Side-chain edits in a minibinder against a cupin domain protein

The target is a cupin type-2 domain-containing protein from a Gammaproteobacteria bacterium.

Target sequence: MTSAKMTEKRSRAVQPGEGESYWQPVPANGFVELALAQAVNSNGPGFDVGIQEVALESSVREHVHDHHEEVIIVLEGDGTATIDGEAHPMRAGTILYLAPGSRHQFTNQGNIPLRFCFVLTPGGLKDFFSAIGRPRTPGENAPEPFERPADVKSIEKRTVFGSVD

Starting minibinder sequence: GGGSAEDRARKFEAAKRVVRLSQEVYEAVEDPAQRKQFLKLHAGAIRVLRTGDTKKQVKAARRVLSDPDLAAHVDGELLANILELM

The predicted pose of the binder on its target:
Amino acid sequence: MTSAKMTEKRSRAVQPGEGESYWQPVPANGFVELALAQAVNSNGPGFDVGIQEVALESSVREHVHDHHEEVIIVLEGDGTATIDGEAHPMRAGTILYLAPGSRHQFTNQGNIPLRFCFVLTPGGLKDFFSAIGRPRTPGENAPEPFERPADVKSIEKRTVFGSVD
Amino acid sequence: GGGSAEDRARKFEAAKRVVRLSQEVYEAVEDPAQRKQFLKLHAGAIRVLRTGDTKKQVKAARRVLSDPDLAAHVDGELLANILELM
């Protein structure tokens, strides 16, 4: 009963700092906060919602989601999104739609952290971010930059990512 | 001219460039030991952005520039910015 109830789709609010959070490896050098993040094949909401912060001169490396749609809503900072080879400015209020199969990369070219909300459907980012990142508690100092796991491509394939080759 | 404020500004800008350029080298280099050295260079530059402390950056830069196999991956732009931090 309790476990089945927790997996039901239920209305709720998630405040800043309440979600699971992970420091990100190079090249992003920042963190994510997962407001609504699903394990692959979970019974929860059909999408993920979270906040990502990208450090100065850092980037979310080029990637693709073969079977997922994604919306990016820029909250703060300045950067560039490269979508299928075409550059688009990222600034507060920018909204990006990323269709399945679109190759995309986000780069922070500003002087403050680049912050954006991501929405991905179907969900599954919880498994990815927990596998490649390090647990973060709000208020902690950032760790030294660290490498992605040696098996990152395997992690990507079993979660929500496709091949960019 | 350049007082300490001007020197800090030049080092901050050079560190920004090293963060970007060292990551590009890290992604391009295949040898794991060489990749590790460029990650140290990257981490040192990030430390300069966060704290202004250049000690780790200088140490990483000396390691890279003293080894011909590592230095071969350093182009003129990366070199100029590394030297600005030293």
């Amino acid at each position: 009963m309790t476990s089945a109830k927790m997996t039901e789709k239920r209305s709720r609010a998630v405040q800043p700092g309440e979600g699971e959070s992970y420091w990100q490896p190079v090249p992003a050098n920042g963190f994510v906060e997962l407001a609504l993040a699903q394990a692959v094949n979970s019974n929860g909401p059909g999408f993920d919602v979270g906040i990502q912060e990208v450090a100065l001169e850092s980037s979310v490396r080029e990637h693709v989601h073969d079977h997922h749609e994604e919306v990016i809503i820029v909250l703060e900072g300045d950067g560039t999104a490269t979508i299928d080879g075409e550059a688009h400015p990222m600034r507060a209020g920018t909204i990006l739609y990323l269709a399945p199969g679109s190759r995309h990369q986000f780069t922070n070219q500003g002087n403050i952290p680049l912050r954006f909300c991501f929405v991905l459907t179907p969900g599954g980012l919880k498994d990815f971010f927990s596998a490649i990142g390090r647990p973060r508690t709000p208020g902690e100092n950032a760790p030294e930059p660290f490498e992605r796991p040696a098996d990152v491509k395997s992690i990507e394939k079993r979660t929500v990512f496709g091949s960019v080759d | 001219g350049g007082g300490s404020a001007e020197d800090r500004a030049r080092k901050f800008e050079a560190a920004k460039r090293v963060v970007r350029l060292s990551q590009e080298v890290y992604e391009a280099v295949e040898d794991p030991a060489q990749r590790k050295q460029f990650l140290k260079l990257h981490a040192g530059a990030i430390r300069v952005l966060r704290t202004g402390d250049t000690k780790k950056q200088v140490k990483a830069a000396r390691r890279v520039l003293s080894d011909p196999d590592l230095a071969a991956h350093v182009d003129g732009e990366l070199l100029a910015n590394i030297l600005e931090l030293m």

All structures and outcomes described here are model predictions, and none has been checked by experiment.

Step 1. Think of Q23E as a predicted downgrade to binding relative to the starting design, which is the current lead. In binder helix 1, Q23 rests against target P27, and glutamate keeps that contact. Elsewhere, binder L39 reaches target F146, and binder R35 comes near the like-charged target R148. Since the side chain hardly changes shape, the likely cost is placing a negative charge beside a nonpolar proline. The edit is dropped.

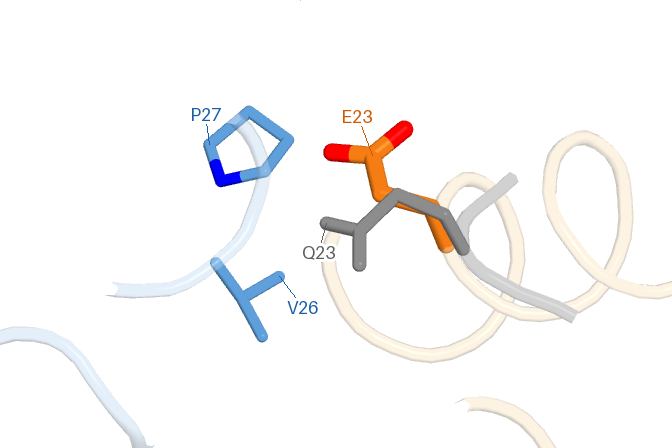
Q23E with target V26 and P27, showing the old side chain in gray, the new one in orange and the target residues in blue. Only one of the repeated predictions is pictured each time, with dashes for its possible hydrogen bonds; the text follows the consensus of the predictions, so the two can differ.

Step 2. Carrying R20L, the design is predicted to be a weaker binder than the current lead. R20, also in helix 1, forms a salt bridge with E57 on a target strand, whereas leucine only grazes that residue. A shorter, uncharged side chain presumably offers the carboxylate little in return for the lost pairing. R20 stays.

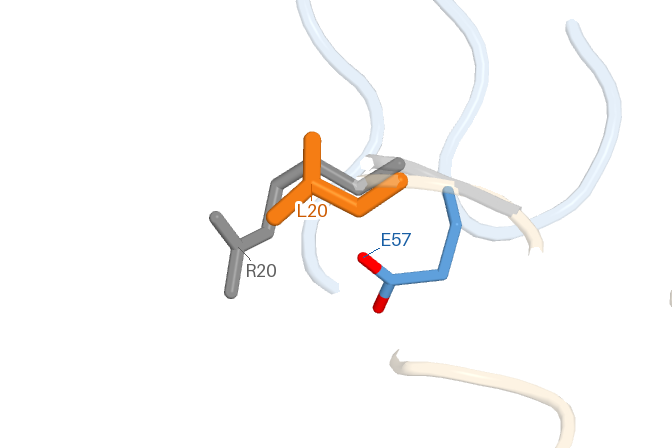
R20L with target E57.

Step 3. Once V19L is made, the binder is expected to grip the target far more loosely than the current lead does. V19 in helix 1 lies against target E57, but with leucine there the model cannot place the binder reliably. The edit adds just one carbon and moves the branch point outward, which suggests that there is little spare room against the strand. V19 is kept.

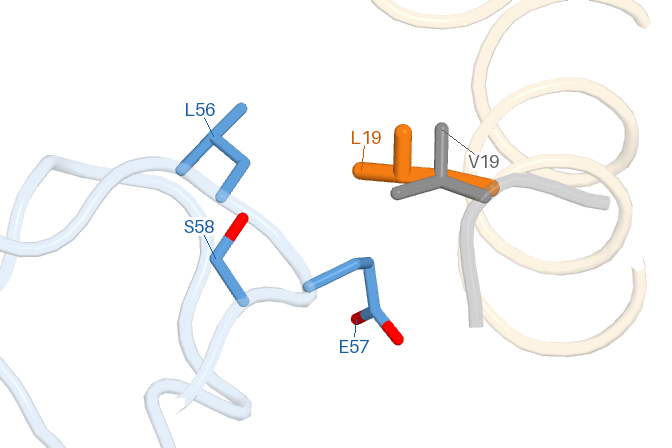
V19L with target L56, E57 and S58.

Step 4. R50V amounts to a large downgrade in predicted binding. From binder helix 2, R50 donates a hydrogen bond to the backbone of target P143. The valine variant has no dependable bound structure. Valine lacks arginine's reach and polar tip and is less suited to a helix, and any of these differences could matter. The edit is rejected.

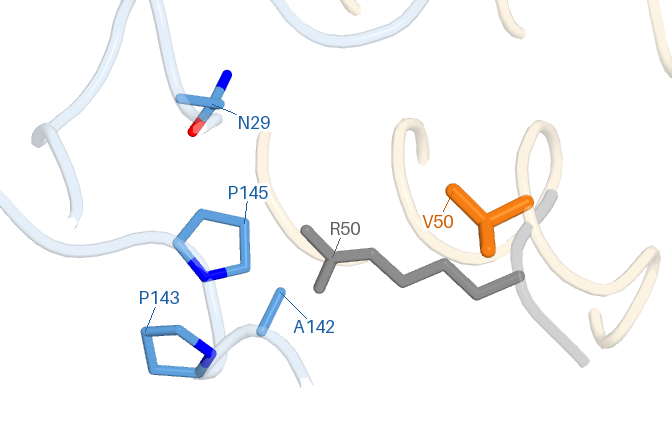
R50V with target N29, A142, P143 and P145.

Step 5. With H42L, the design is probably a weaker binder than the current lead, according to the model. H42 in helix 2 hydrogen-bonds to target N29 and lies against target P145, and leucine retains only the proline contact. Binder Q23 picks up hydrogen bonds to target N29 and the E57 backbone, while binder L39 trades target E147 for P145. Binder I46 loses touch with target N29, and binder R50 loses its bond to target P143. Histidine seems to suit this spot because one ring supplies both a polar partner and a packing surface, and it stays.

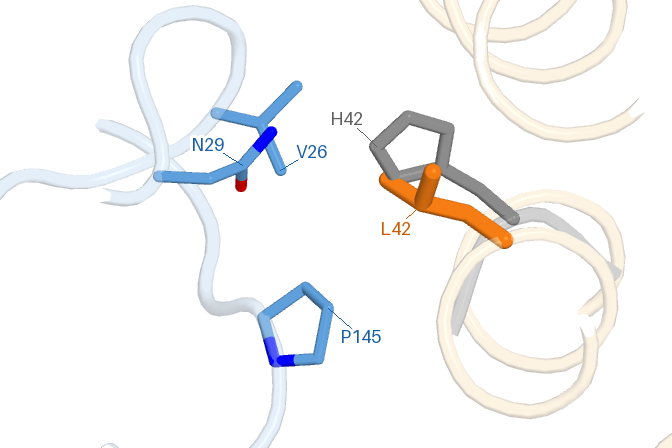
H42L with target V26, N29 and P145.

Step 6. Once R50Y is in place, the predicted grip is much looser than that of the current lead. The arginine that bonds to the target P143 backbone gives way to a rigid ring, and no trustworthy binding arrangement emerges. Taken with step 4, this suggests that bulk or a hydroxyl cannot stand in for a long, flexible, positively charged side chain here. R50 is retained.

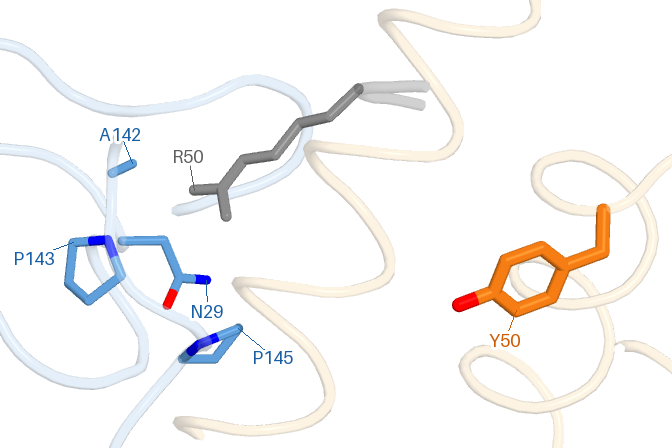
R50Y, overlaid on the earlier design's pose, with target N29, A142, P143 and P145.

Step 7. Think of K16M as a major downgrade to modelled binding. K16 in helix 1 runs alongside target E57 and hydrogen-bonds to target N111. Methionine keeps the E57 contact but cannot donate that bond. The binder shifts on the target, losing both the R20 salt bridge to target E57 and the R50 bond to target P143. The lysine's amino group appears to help hold the whole binder in position, and the edit is discarded.

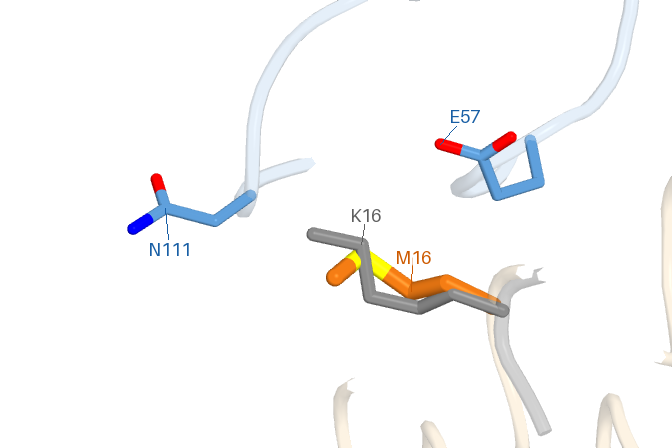
K16M with target E57 and N111.

Step 8. Carrying A43P, the design is computed to be a far weaker binder than the current lead. A43 in helix 2 sets its methyl group against target P145, and with proline the bound position becomes uncertain. Proline has no backbone NH for helical hydrogen bonding, so it may distort the helix as well as crowd the contact. A43 stays.

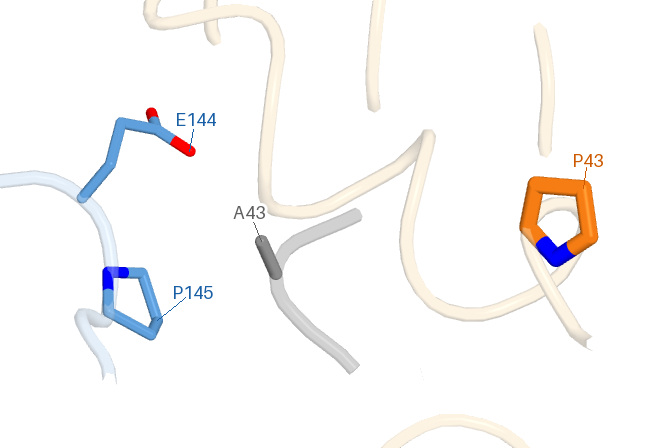
A43P, overlaid on the earlier design's pose, with target E144 and P145.

Step 9. Once A43D is made, the binder is expected to hold the target much more loosely than the current lead does. The variant yields no reliable complex. Aspartate is larger than alanine and would bring a negative charge to the nonpolar ring of target P145, next to the acidic E144. Size, charge or both could be responsible, and the edit is dropped.

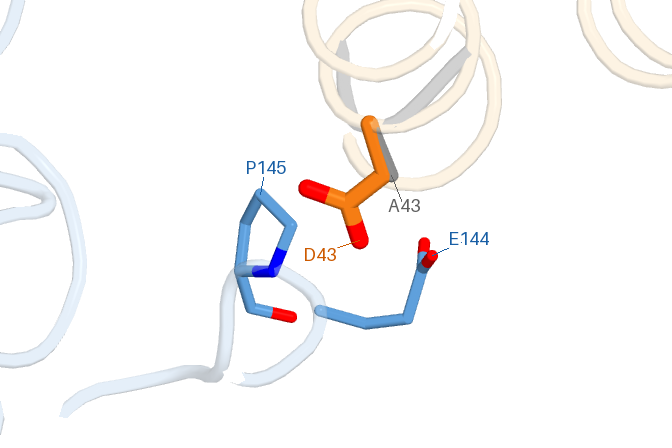
A43D, overlaid on the earlier design's pose, with target E144 and P145.

Step 10. L39F is a neutral edit for predicted binding. L39 in helix 2 contacts target V26 and E147, and phenylalanine adds target P145 and F146. Binder K36 gains a salt bridge to target E147, and binder H42 moves from target P145 to V26. Meanwhile, binder R20 loses its salt bridge to target E57, and binder Y26 leaves target V26. The ring evidently fits, but the gains and losses seem to cancel, so the lead keeps L39.

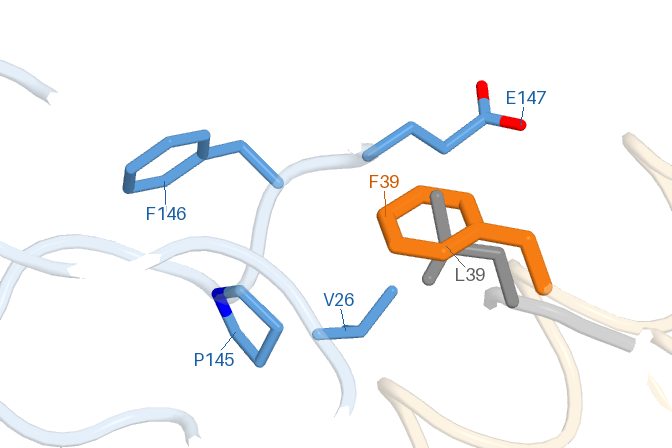
L39F with target V26, P145, F146 and E147.

Step 11. With A43L, the design is predicted to bind far more weakly than the current lead. Leucine replaces the methyl that meets target P145, and the model finds no convincing placement. Because leucine is uncharged and sits well in helices, size becomes the simplest explanation at this position. The edit is not kept.

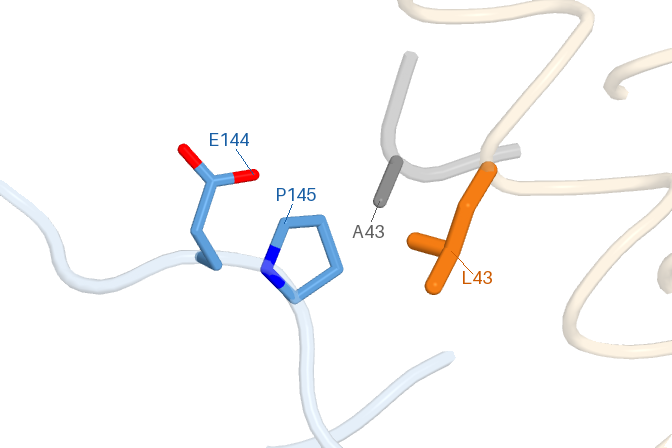
A43L with target E144 and P145.

Step 12. Once A43Y is introduced, the modelled grip is far looser than that of the current lead, and the bound structure is unresolved. An aromatic ring can stack well on a proline, but here it probably has no room to do so. Together, the substitutions at position 43 suggest that helix 2 approaches target P145 too closely for anything much larger than alanine, which stays.

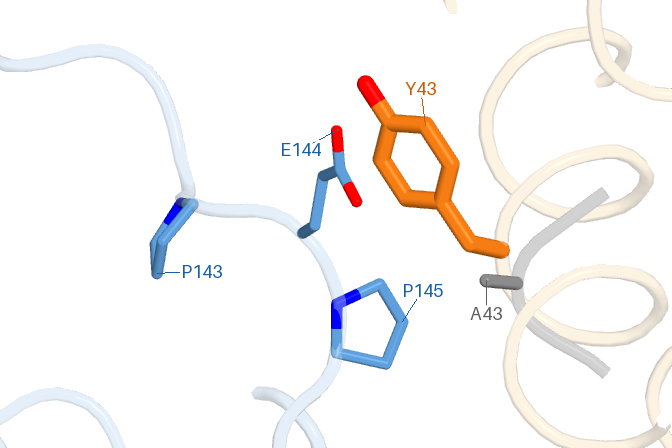
A43Y with target P143, E144 and P145.

Step 13. Think of E27Q as neutral for predicted binding. Binder E27 in helix 1 forms a salt bridge with target R148, while glutamine makes no lasting contact with the target. Binder R50 also loses its bond to the target P143 backbone. Neither interaction appears essential, so the loss of that bond alone probably does not explain steps 4 and 6. The lead keeps E27.

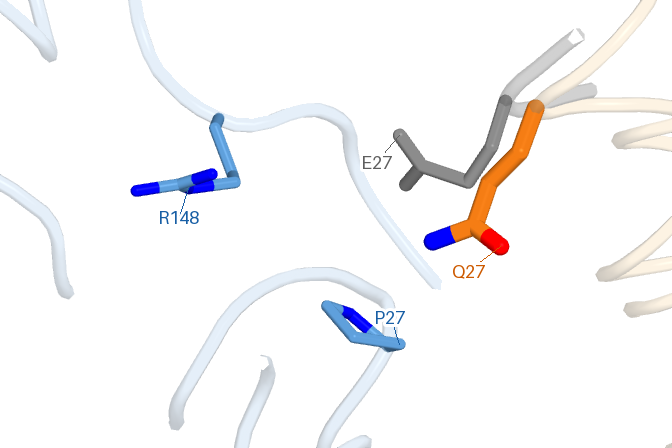
E27Q with target P27 and R148.

Step 14. Carrying V19A, the binder is expected to be about as strong as the current lead. Alanine only brushes target E57, where valine makes fuller contact. Binder I46 loses its contact with target N29, and binder R35 comes near target R148. Set beside step 3, the result suggests that position 19 tolerates a smaller side chain much better than a larger one. With no advantage to the edit, V19 remains.

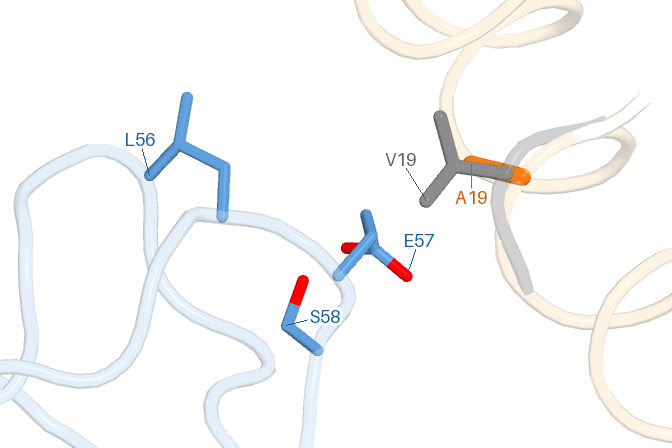
V19A with target L56, E57 and S58.

Step 15. Once Q23Y is made, the binder is predicted to grip the target more tightly than the current lead does. Glutamine meets only target P27, whereas tyrosine covers both V26 and P27 of that loop. The gain comes despite the loss of the salt bridge from binder R20 to target E57. A broad, uncharged ring plausibly suits this nonpolar patch, consistent with the poorer result for glutamate in step 1. The Q23Y design becomes the current lead.

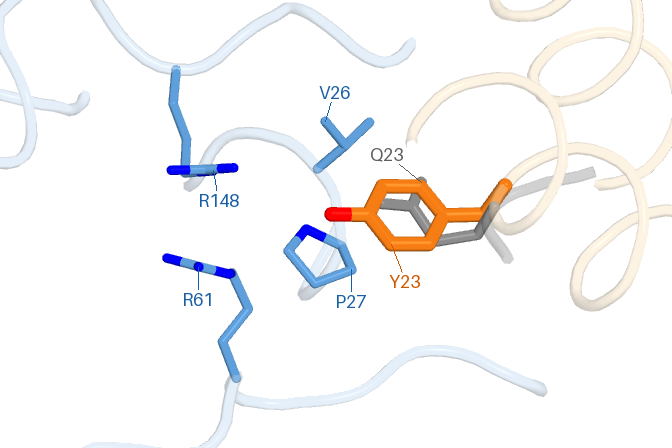
Q23Y with target V26, P27, R61 and R148.

Step 16. I46M, added to the Q23Y design, is an upgrade to predicted binding. I46 in helix 2 sits against target N29 and P145. Methionine makes lighter contact over a wider area, skimming target N29, A55, L56, S58 and P145. Binder K16 gains a hydrogen bond to the target Q109 backbone, while binder R50 loses one that it makes to the target N29 backbone in the lead. A flexible, unbranched side chain may let the binder settle more comfortably, although such light contacts do not clearly explain the gain. The edit is carried forward.

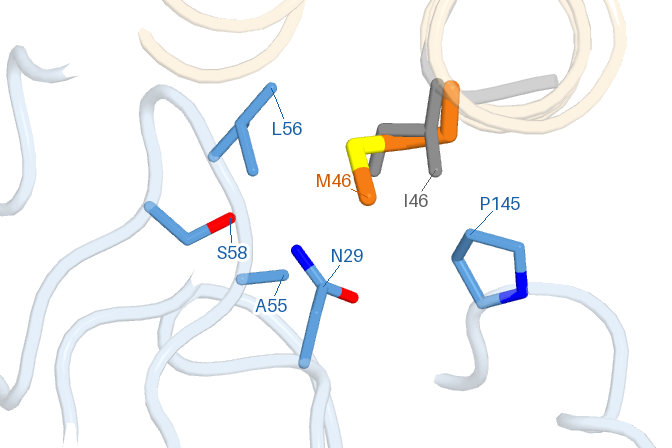
I46M with target N29, A55, L56, S58 and P145.

The best design overall is Q23Y+I46M. It is predicted to bind far better than the starting design, and its interface is modelled with confidence.

Final sequence: GGGSAEDRARKFEAAKRVVRLSYEVYEAVEDPAQRKQFLKLHAGAMRVLRTGDTKKQVKAARRVLSDPDLAAHVDGELLANILELM

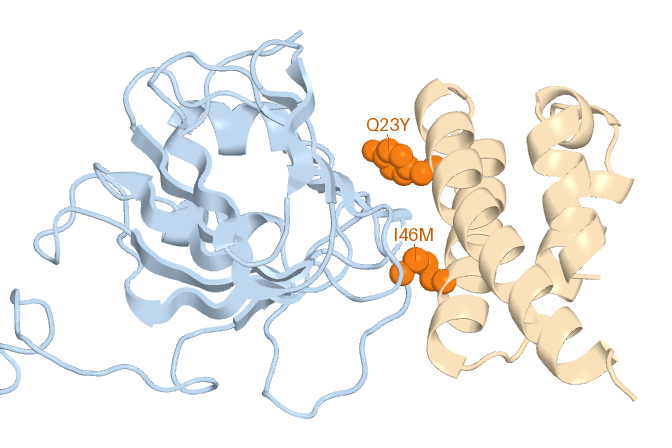
The final complex, with the target in pale blue, the binder in pale orange and the side chains that differ from the start as orange spheres.

Against this target, the predictions favor polar anchors combined with closely fitted nonpolar contacts. In binder helix 1, K16 and R20 should remain long and positive. Both pair with target E57 in the final model, and K16 also bonds to target N111 and the Q109 backbone. Position 19 should be no larger than valine, and position 23 favors tyrosine over the target V26 and P27 patch. In helix 2, the preferred residues are histidine at 42 for target N29 and P145, alanine at 43 against P145, and methionine at 46. Position 39 accepts leucine or phenylalanine. Arginine is best kept at 50, although it has no steady target contact in the final model.

Other contacts in that model were not tested by editing: binder F12 and L49 meet target L56, binder Y26 bonds to target E147, and binder K56 in helix 3 pairs with target E144. The predictions argue against added bulk at binder positions 19 and 43, proline at 43, negative charge at 23 or 43, and nonpolar replacements for K16, R20, H42 or R50.